# Fitting a minibinder to a coral deaminase domain

A phenylalanine stood at the end of a target helix, its ring offered to the binder beside a glycine-rich loop. The target was a CMP/dCMP-type deaminase domain-containing protein from Pocilloporidae, and the binder was a helical minibinder of 81 residues.

The target sequence: MSTYAPTKEEKERFMSRAIELSAEGAFKGHGGPYGAVVVKNGKIVGEGYNRVLVDCDPSAHGEVVAIRNAGKNLGTFELTGCSLYTNFEPCPMCGATIWWSKLDRVYYAQPVKGSTVHHEENQAQVLNFVVTPIDKRSIPGDRLRVKQGRHLTSLKNI

The starting binder: QRREQRLAKAFQLRSRIFAIIMLLEFKKRKGKNDESIDKKLEKAEKMYEELVKQAPEIAKNTSSVEELYKLVRELYKELEQ

The predicted pose of the binder on its target:
């Protein structure tokens, strides 16, 4: 397929758009100051900014929204050949969404380290939560065993 | 309820100023050393620090934040052309 590689100027243009989206969402009061774009072959195929407040959706981070929109626009949940540009380093939730999306690369402008104490503590808390065994988390998970294997009973009778 | 409204407003103002700082930093990276951008950035950074420090009391300078945003948006429009 295409051998597209962004120039320095293209990378800056896509990041500028992500930053502009972050400002748009923050000034509209839709969510925090976070924006992102998904790019394929030099074209923006999905945009997003944080909509946590306006949509009442704790998962509606700029990266998640941009990935959702790119998937809809491309008709696929796998975004191979795409790159994500985001104004702030993705949190662990967005990192997992990026993993499932199969994006080729992520560019971010502001790292979490050195940003603010609030950002550093919040990301550390989320990361610690997700790596803790599910039955020991502060919001614990319990396995519900469900019966399956009607087919296995049939095999025994053969 | 009134404290929650002030905290929500504080969050929105802090978010807006952070976005202004990001716009200014990116504009500065792409342009010459511009004293006007540096002064706006210094102002925005001071506002951000004040808002983080005094979250319940920060609503006093809402008009200053909106003025700064208008100036930054005008500067940023040049990047879109």

Each round changed the template, meaning the best design so far. All structures and outcomes were computational predictions of the interface, not measurements.

## Round 1: S15D

When the binder was edited by S15D, it was predicted to bind far more strongly. On the binder's first helix, serine and aspartate both lay against target loop residue P33. The contacts did not explain the gain, though the new charge may have helped. D15 entered the template.

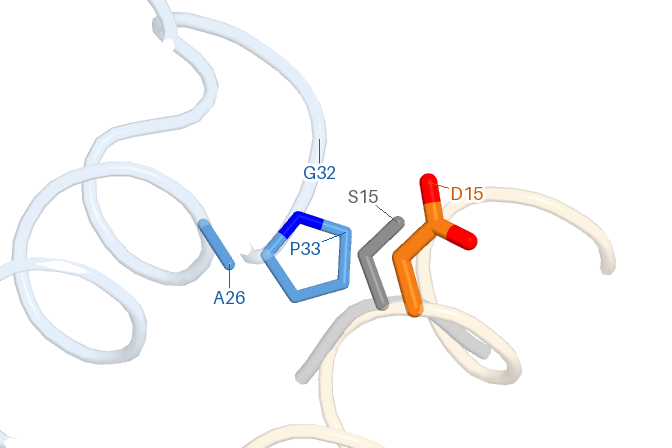
S15D with target A26, G32 and P33, showing the old side chain in gray, the new in orange and target residues in blue. Only one of the repeated predictions is pictured each time, with dashes for its possible hydrogen bonds; only those that persist from model to model count as bonds in the text.

## Round 2: F26N

In the modelled complex, F26N enhanced affinity. The phenylalanine had spread across target E12, M15, S16 and I19. Asparagine kept only S16 and I19 but hydrogen-bonded to the serine, suggesting that a small amide suited this partly polar patch. N26 was carried forward.

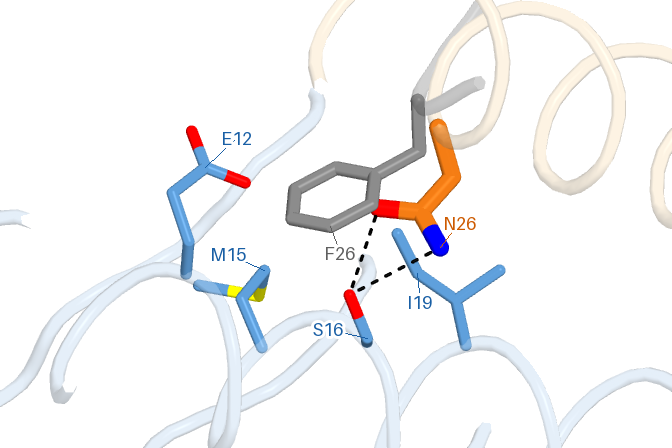
F26N beside target E12, M15, S16 and I19.

## Round 3: A19F

With A19F, predicted affinity fell sharply. The binder's alanine had rested on target A23, whereas the variant could not be placed reliably. Such a close approach probably left no room for a ring, and the template kept alanine.

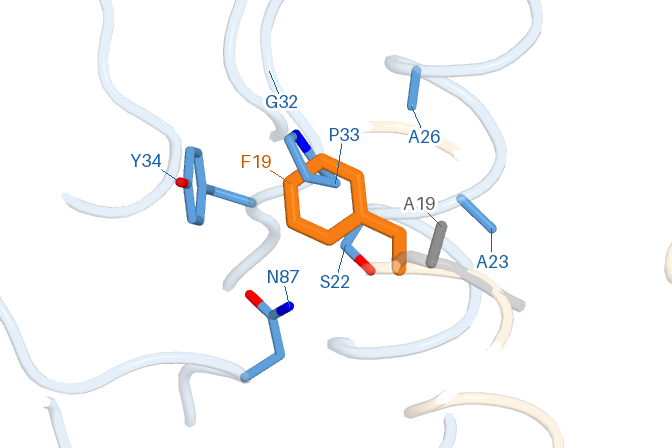
A19F laid onto the earlier design's pose, near target S22, A23, A26 and P33.

## Round 4: L23Y

The L23Y substitution greatly reduced computed affinity. Leucine had nestled against I19, E20 and A23 on the target helix. Tyrosine gave no dependable binding pose, perhaps because its long, rigid ring did not fit there.

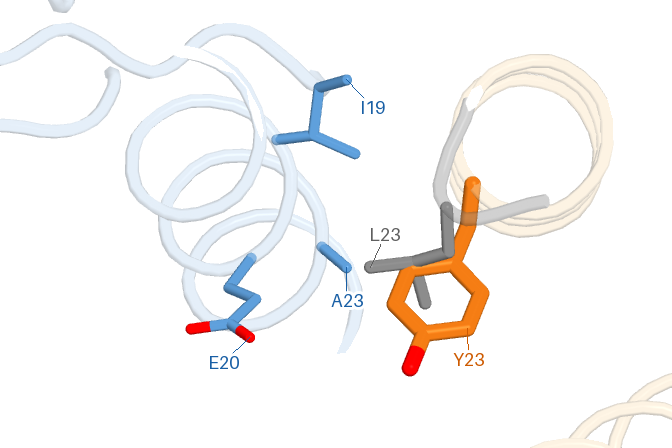
L23Y with target I19, E20 and A23.

## Round 5: L23F

Within the binder, L23F steeply decreased predicted affinity. Leucine's seat on target I19, E20 and A23 again gave way to an uncertain pose. Since phenylalanine lacks tyrosine's hydroxyl, the ring itself seemed the likelier problem.

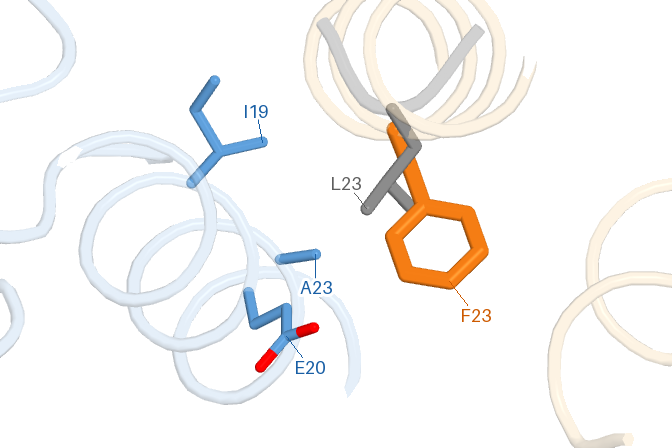
L23F facing target I19, E20 and A23.

## Round 6: I20Y

Next to the template, I20Y was predicted to bind far worse. Isoleucine had leaned on target F27, the phenylalanine at the helix end. Tyrosine only grazed it, and binder Y76 lost target A23, so the added bulk may have disturbed neighbouring packing.

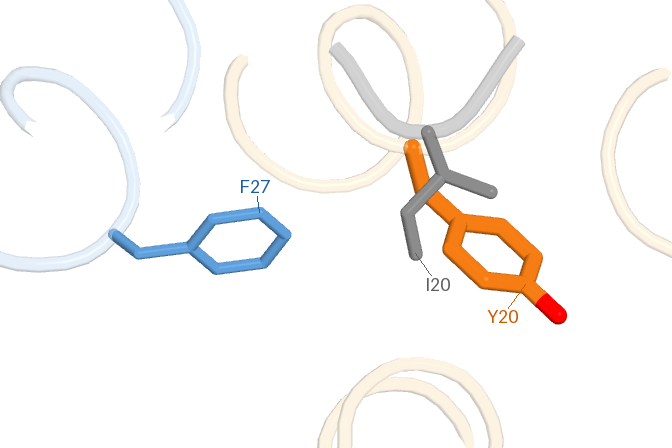
I20Y beside target F27.

## Round 7: R29Y

Edited by R29Y, the binder was expected to bind about as strongly. Arginine had formed a salt bridge with target E12, while tyrosine simply lay against that glutamate. The charge pair apparently added little, and the template stood.

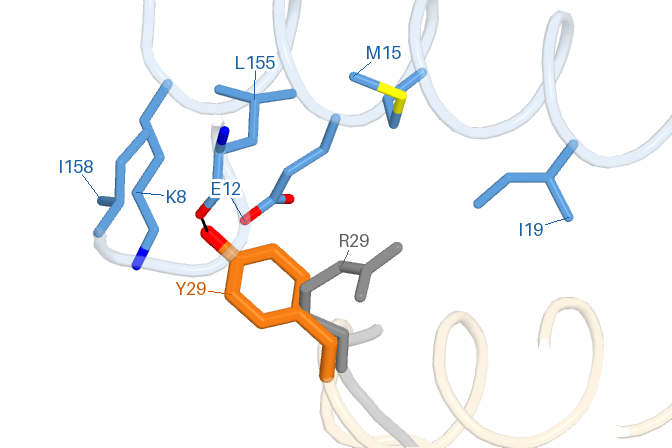
R29Y with target residues including E12, M15 and I19.

## Round 8: R29N

In the computed complex, R29N was roughly affinity-neutral. Asparagine gave up the salt bridge to target E12 and found no lasting contact in its place. Salt bridges near water often contribute little, which may have applied here. R29 stayed.

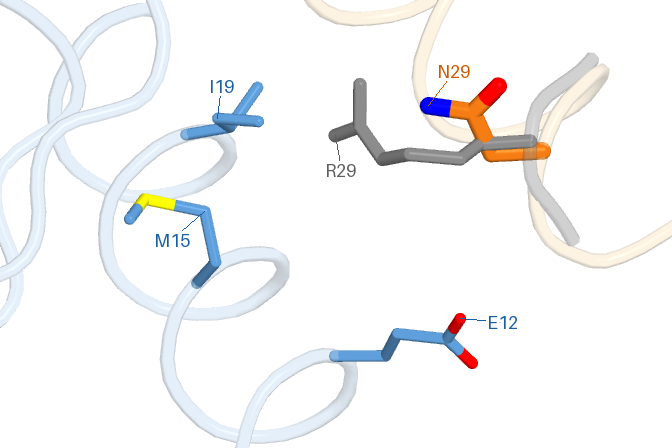
R29N near target E12, M15 and I19.

## Round 9: R16E and A19I

Through R16E and A19I together, predicted affinity dropped steeply. Binder R16 had hydrogen-bonded to the backbone of target A26 and F27, and binder A19 had touched target A23. The variant's placement was uncertain. Charge reversal or crowding could have been responsible, but the pair did not separate them.

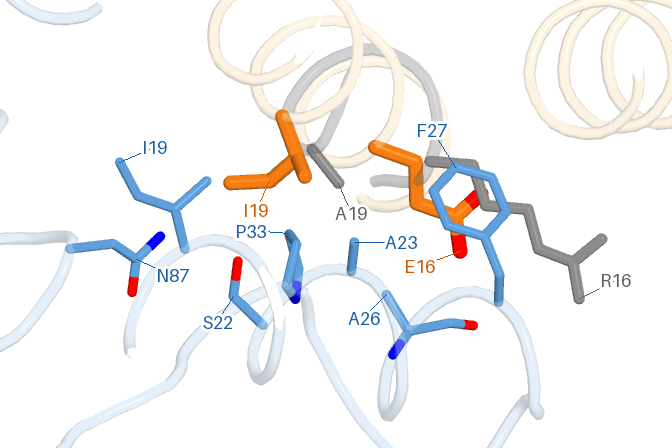
R16E and A19I with target residues including A23, A26 and F27.

## Round 10: L23D

The L23D substitution severely reduced modelled affinity. Where leucine had covered target I19, E20 and A23, aspartate yielded no trustworthy pose. It offered less hydrophobic surface and may have been repelled by target E20. Taken with the aromatic variants, this suggested that both shape and hydrophobicity mattered.

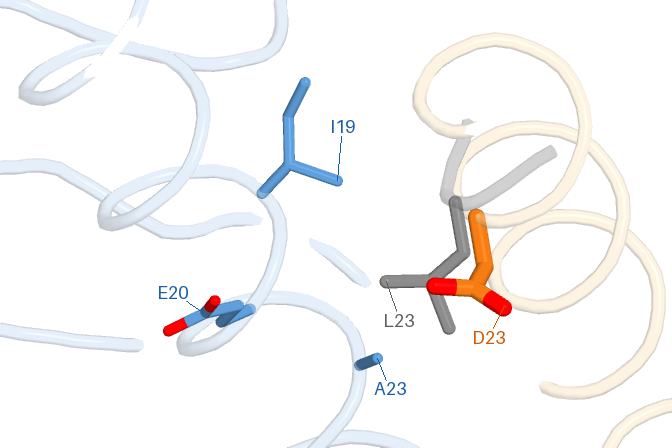
L23D alongside target I19, E20 and A23.

## Round 11: D15N

Within the binder, D15N decreased predicted affinity. Asparagine still met target P33, but binder R16 lost its hydrogen bond to target A26, and binder Y76 left target A23. Because the amide is nearly aspartate's size, the comparison pointed to a benefit from negative charge.

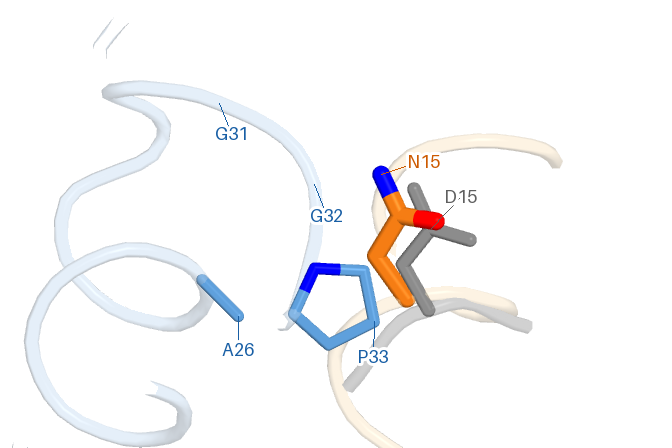
D15N with target A26, G31, G32 and P33.

## Round 12: D15W and F18I

Against the template, the D15W and F18I variant was predicted to bind much worse. Tryptophan reached beyond target P33 to G31, G32, V52 and L53. Isoleucine kept target P33 but exchanged F88 for V117. Meanwhile, binder M22 lost target I19 and N87. The new contacts apparently did not repay the losses, though neither change could be blamed alone.

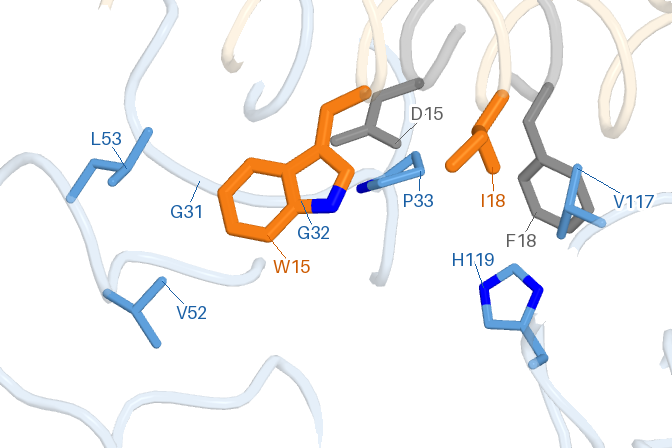
D15W and F18I with target residues including P33, V52, L53 and V117.

## Round 13: R16V

Once edited by R16V, the binder was expected to bind less strongly. Valine touched target A26 and F27, and binder Q12 took over arginine's backbone hydrogen bonds. However, binder I20 and V72 both lost target F27, hinting that the short, branched side chain unsettled packing around that ring.

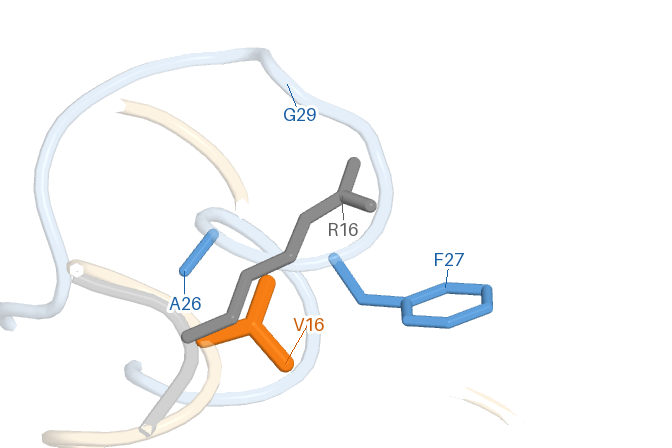
R16V beside target A26, F27 and G29.

## Round 14: R16Y

In the modelled complex, R16Y was strongly affinity-reducing. Tyrosine contacted target A26 and F27 without arginine's hydrogen bonds. Binder A19 gained target F27, but binder M22, L23 and Y76 lost target N87, I19 and A23, respectively, as though the ring had shifted the binder.

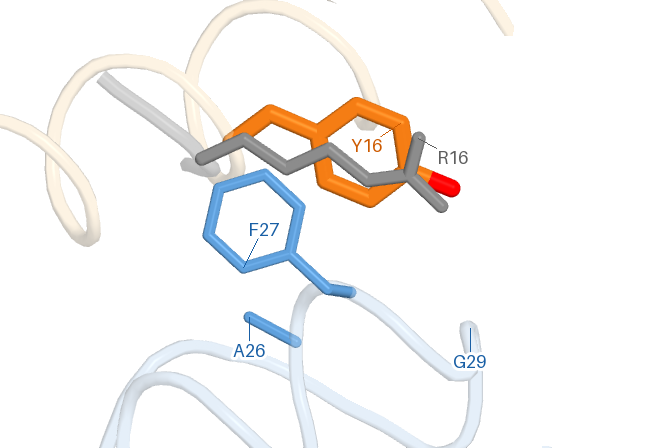
R16Y with target A26, F27 and G29.

## Round 15: I20V

With I20V, computed affinity held about steady. Valine, like isoleucine, pressed against target F27, so a slightly smaller branched aliphatic group seemed sufficient. The template retained I20.

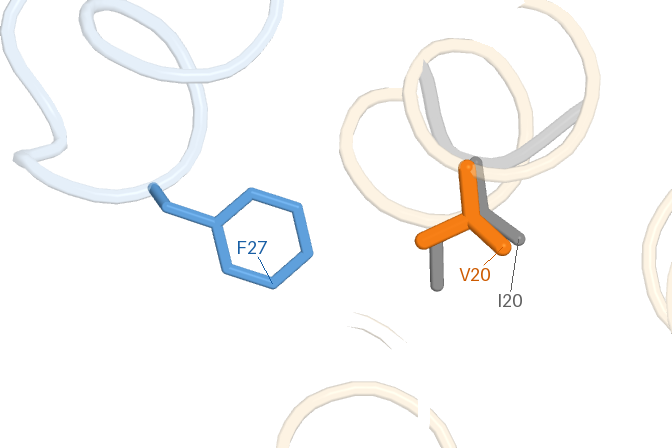
I20V next to target F27.

## Round 16: F18R

The F18R substitution greatly lowered predicted affinity. Phenylalanine had rested against target loop residues P33 and F88. Arginine traded both for a hydrogen bond to target Q110, and binder Y76 lost target A23. That polar link was probably poor compensation for aromatic packing.

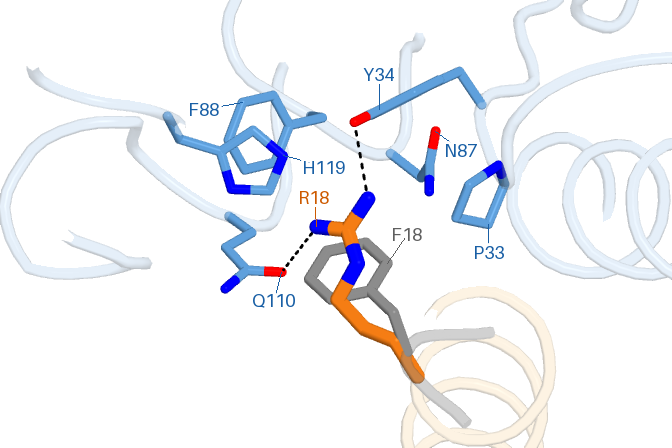
F18R with target residues including P33, F88 and Q110.

## Round 17: R16M

Within the binder, R16M left modelled affinity essentially unaltered. Methionine kept contact with target F27 but lost A26 and the backbone hydrogen bonds. Those bonds thus appeared dispensable: what methionine shared with arginine, and valine and tyrosine lacked, was a long, flexible chain. R16 remained.

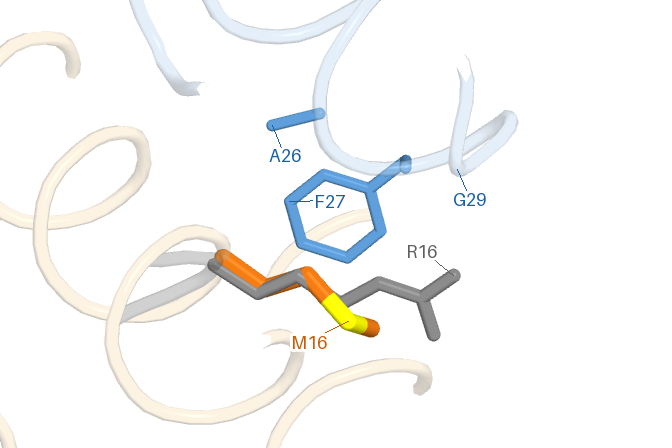
R16M near target A26, F27 and G29.

## Round 18: R14Q

Next to the template, R14Q was predicted to bind about equally well. Arginine had only brushed target H118, and glutamine made no persistent contact, consistent with a peripheral position. The change was not kept.

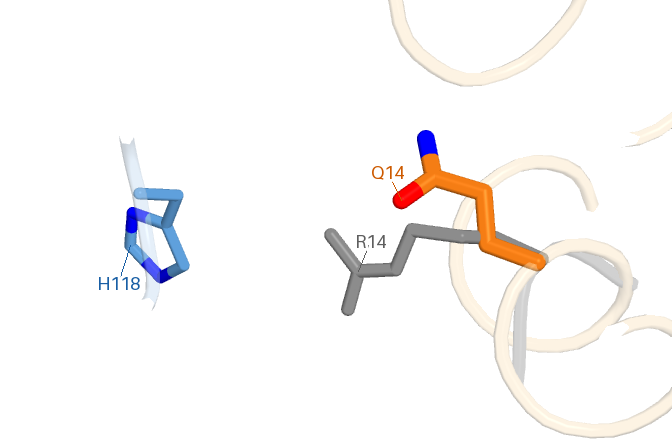
R14Q with target H118.

## Round 19: R29H and K30L

Edited by R29H and K30L, the binder was predicted to bind more strongly. Histidine replaced the salt bridge to target E12 with a hydrogen bond. Leucine settled against the same glutamate, where lysine had only skimmed target E12 and S16. A closer fit there may have helped, but neither change was tested alone. Both were kept.

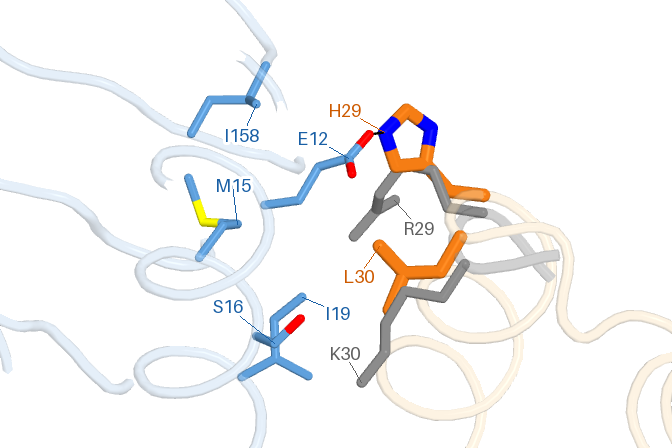
R29H and K30L with target residues including E12, M15 and S16.

## What this target wanted

The best design combined S15D, F26N, R29H and K30L. It had a confidently modelled interface and was predicted to bind far better than the start.

Its sequence: QRREQRLAKAFQLRDRIFAIIMLLENKKHLGKNDESIDKKLEKAEKMYEELVKQAPEIAKNTSSVEELYKLVRELYKELEQ

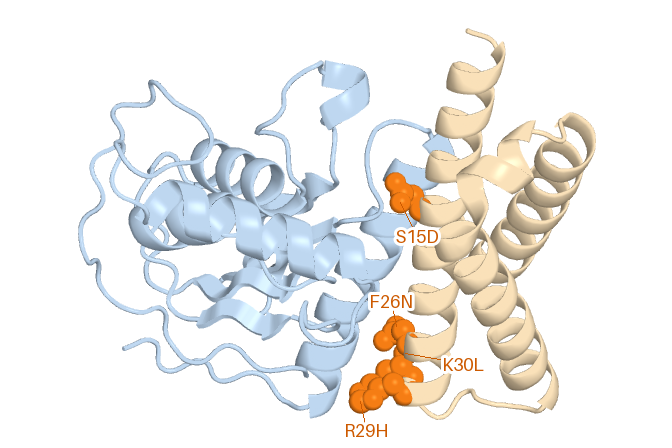
The final complex, with the target in pale blue, the binder in pale orange and side chains that differ from the start as orange spheres.

The predictions favored a closely fitted hydrophobic face on the binder's first helix: aromatic F18 against target P33 and F88, tiny A19 against target A23, and L23 across target I19, E20 and A23. Around target F27, they favored isoleucine or valine at binder position 20 and flexible arginine or methionine at 16. Binder M22, Y48, V72 and Y76 also made contact but were never varied.

Flanking that core, the preferred binder had aspartate at 15, asparagine at 26 to hydrogen-bond with target S16, and the H29 and L30 pair at target E12. Binder positions 14 and 29 tolerated the single changes tried.

The predictions argued against rings at binder positions 16, 19, 20 and 23, valine at 16, and charged replacements for F18 or L23. Extra bulk or a new hydrogen bond was no bargain when existing packing was lost.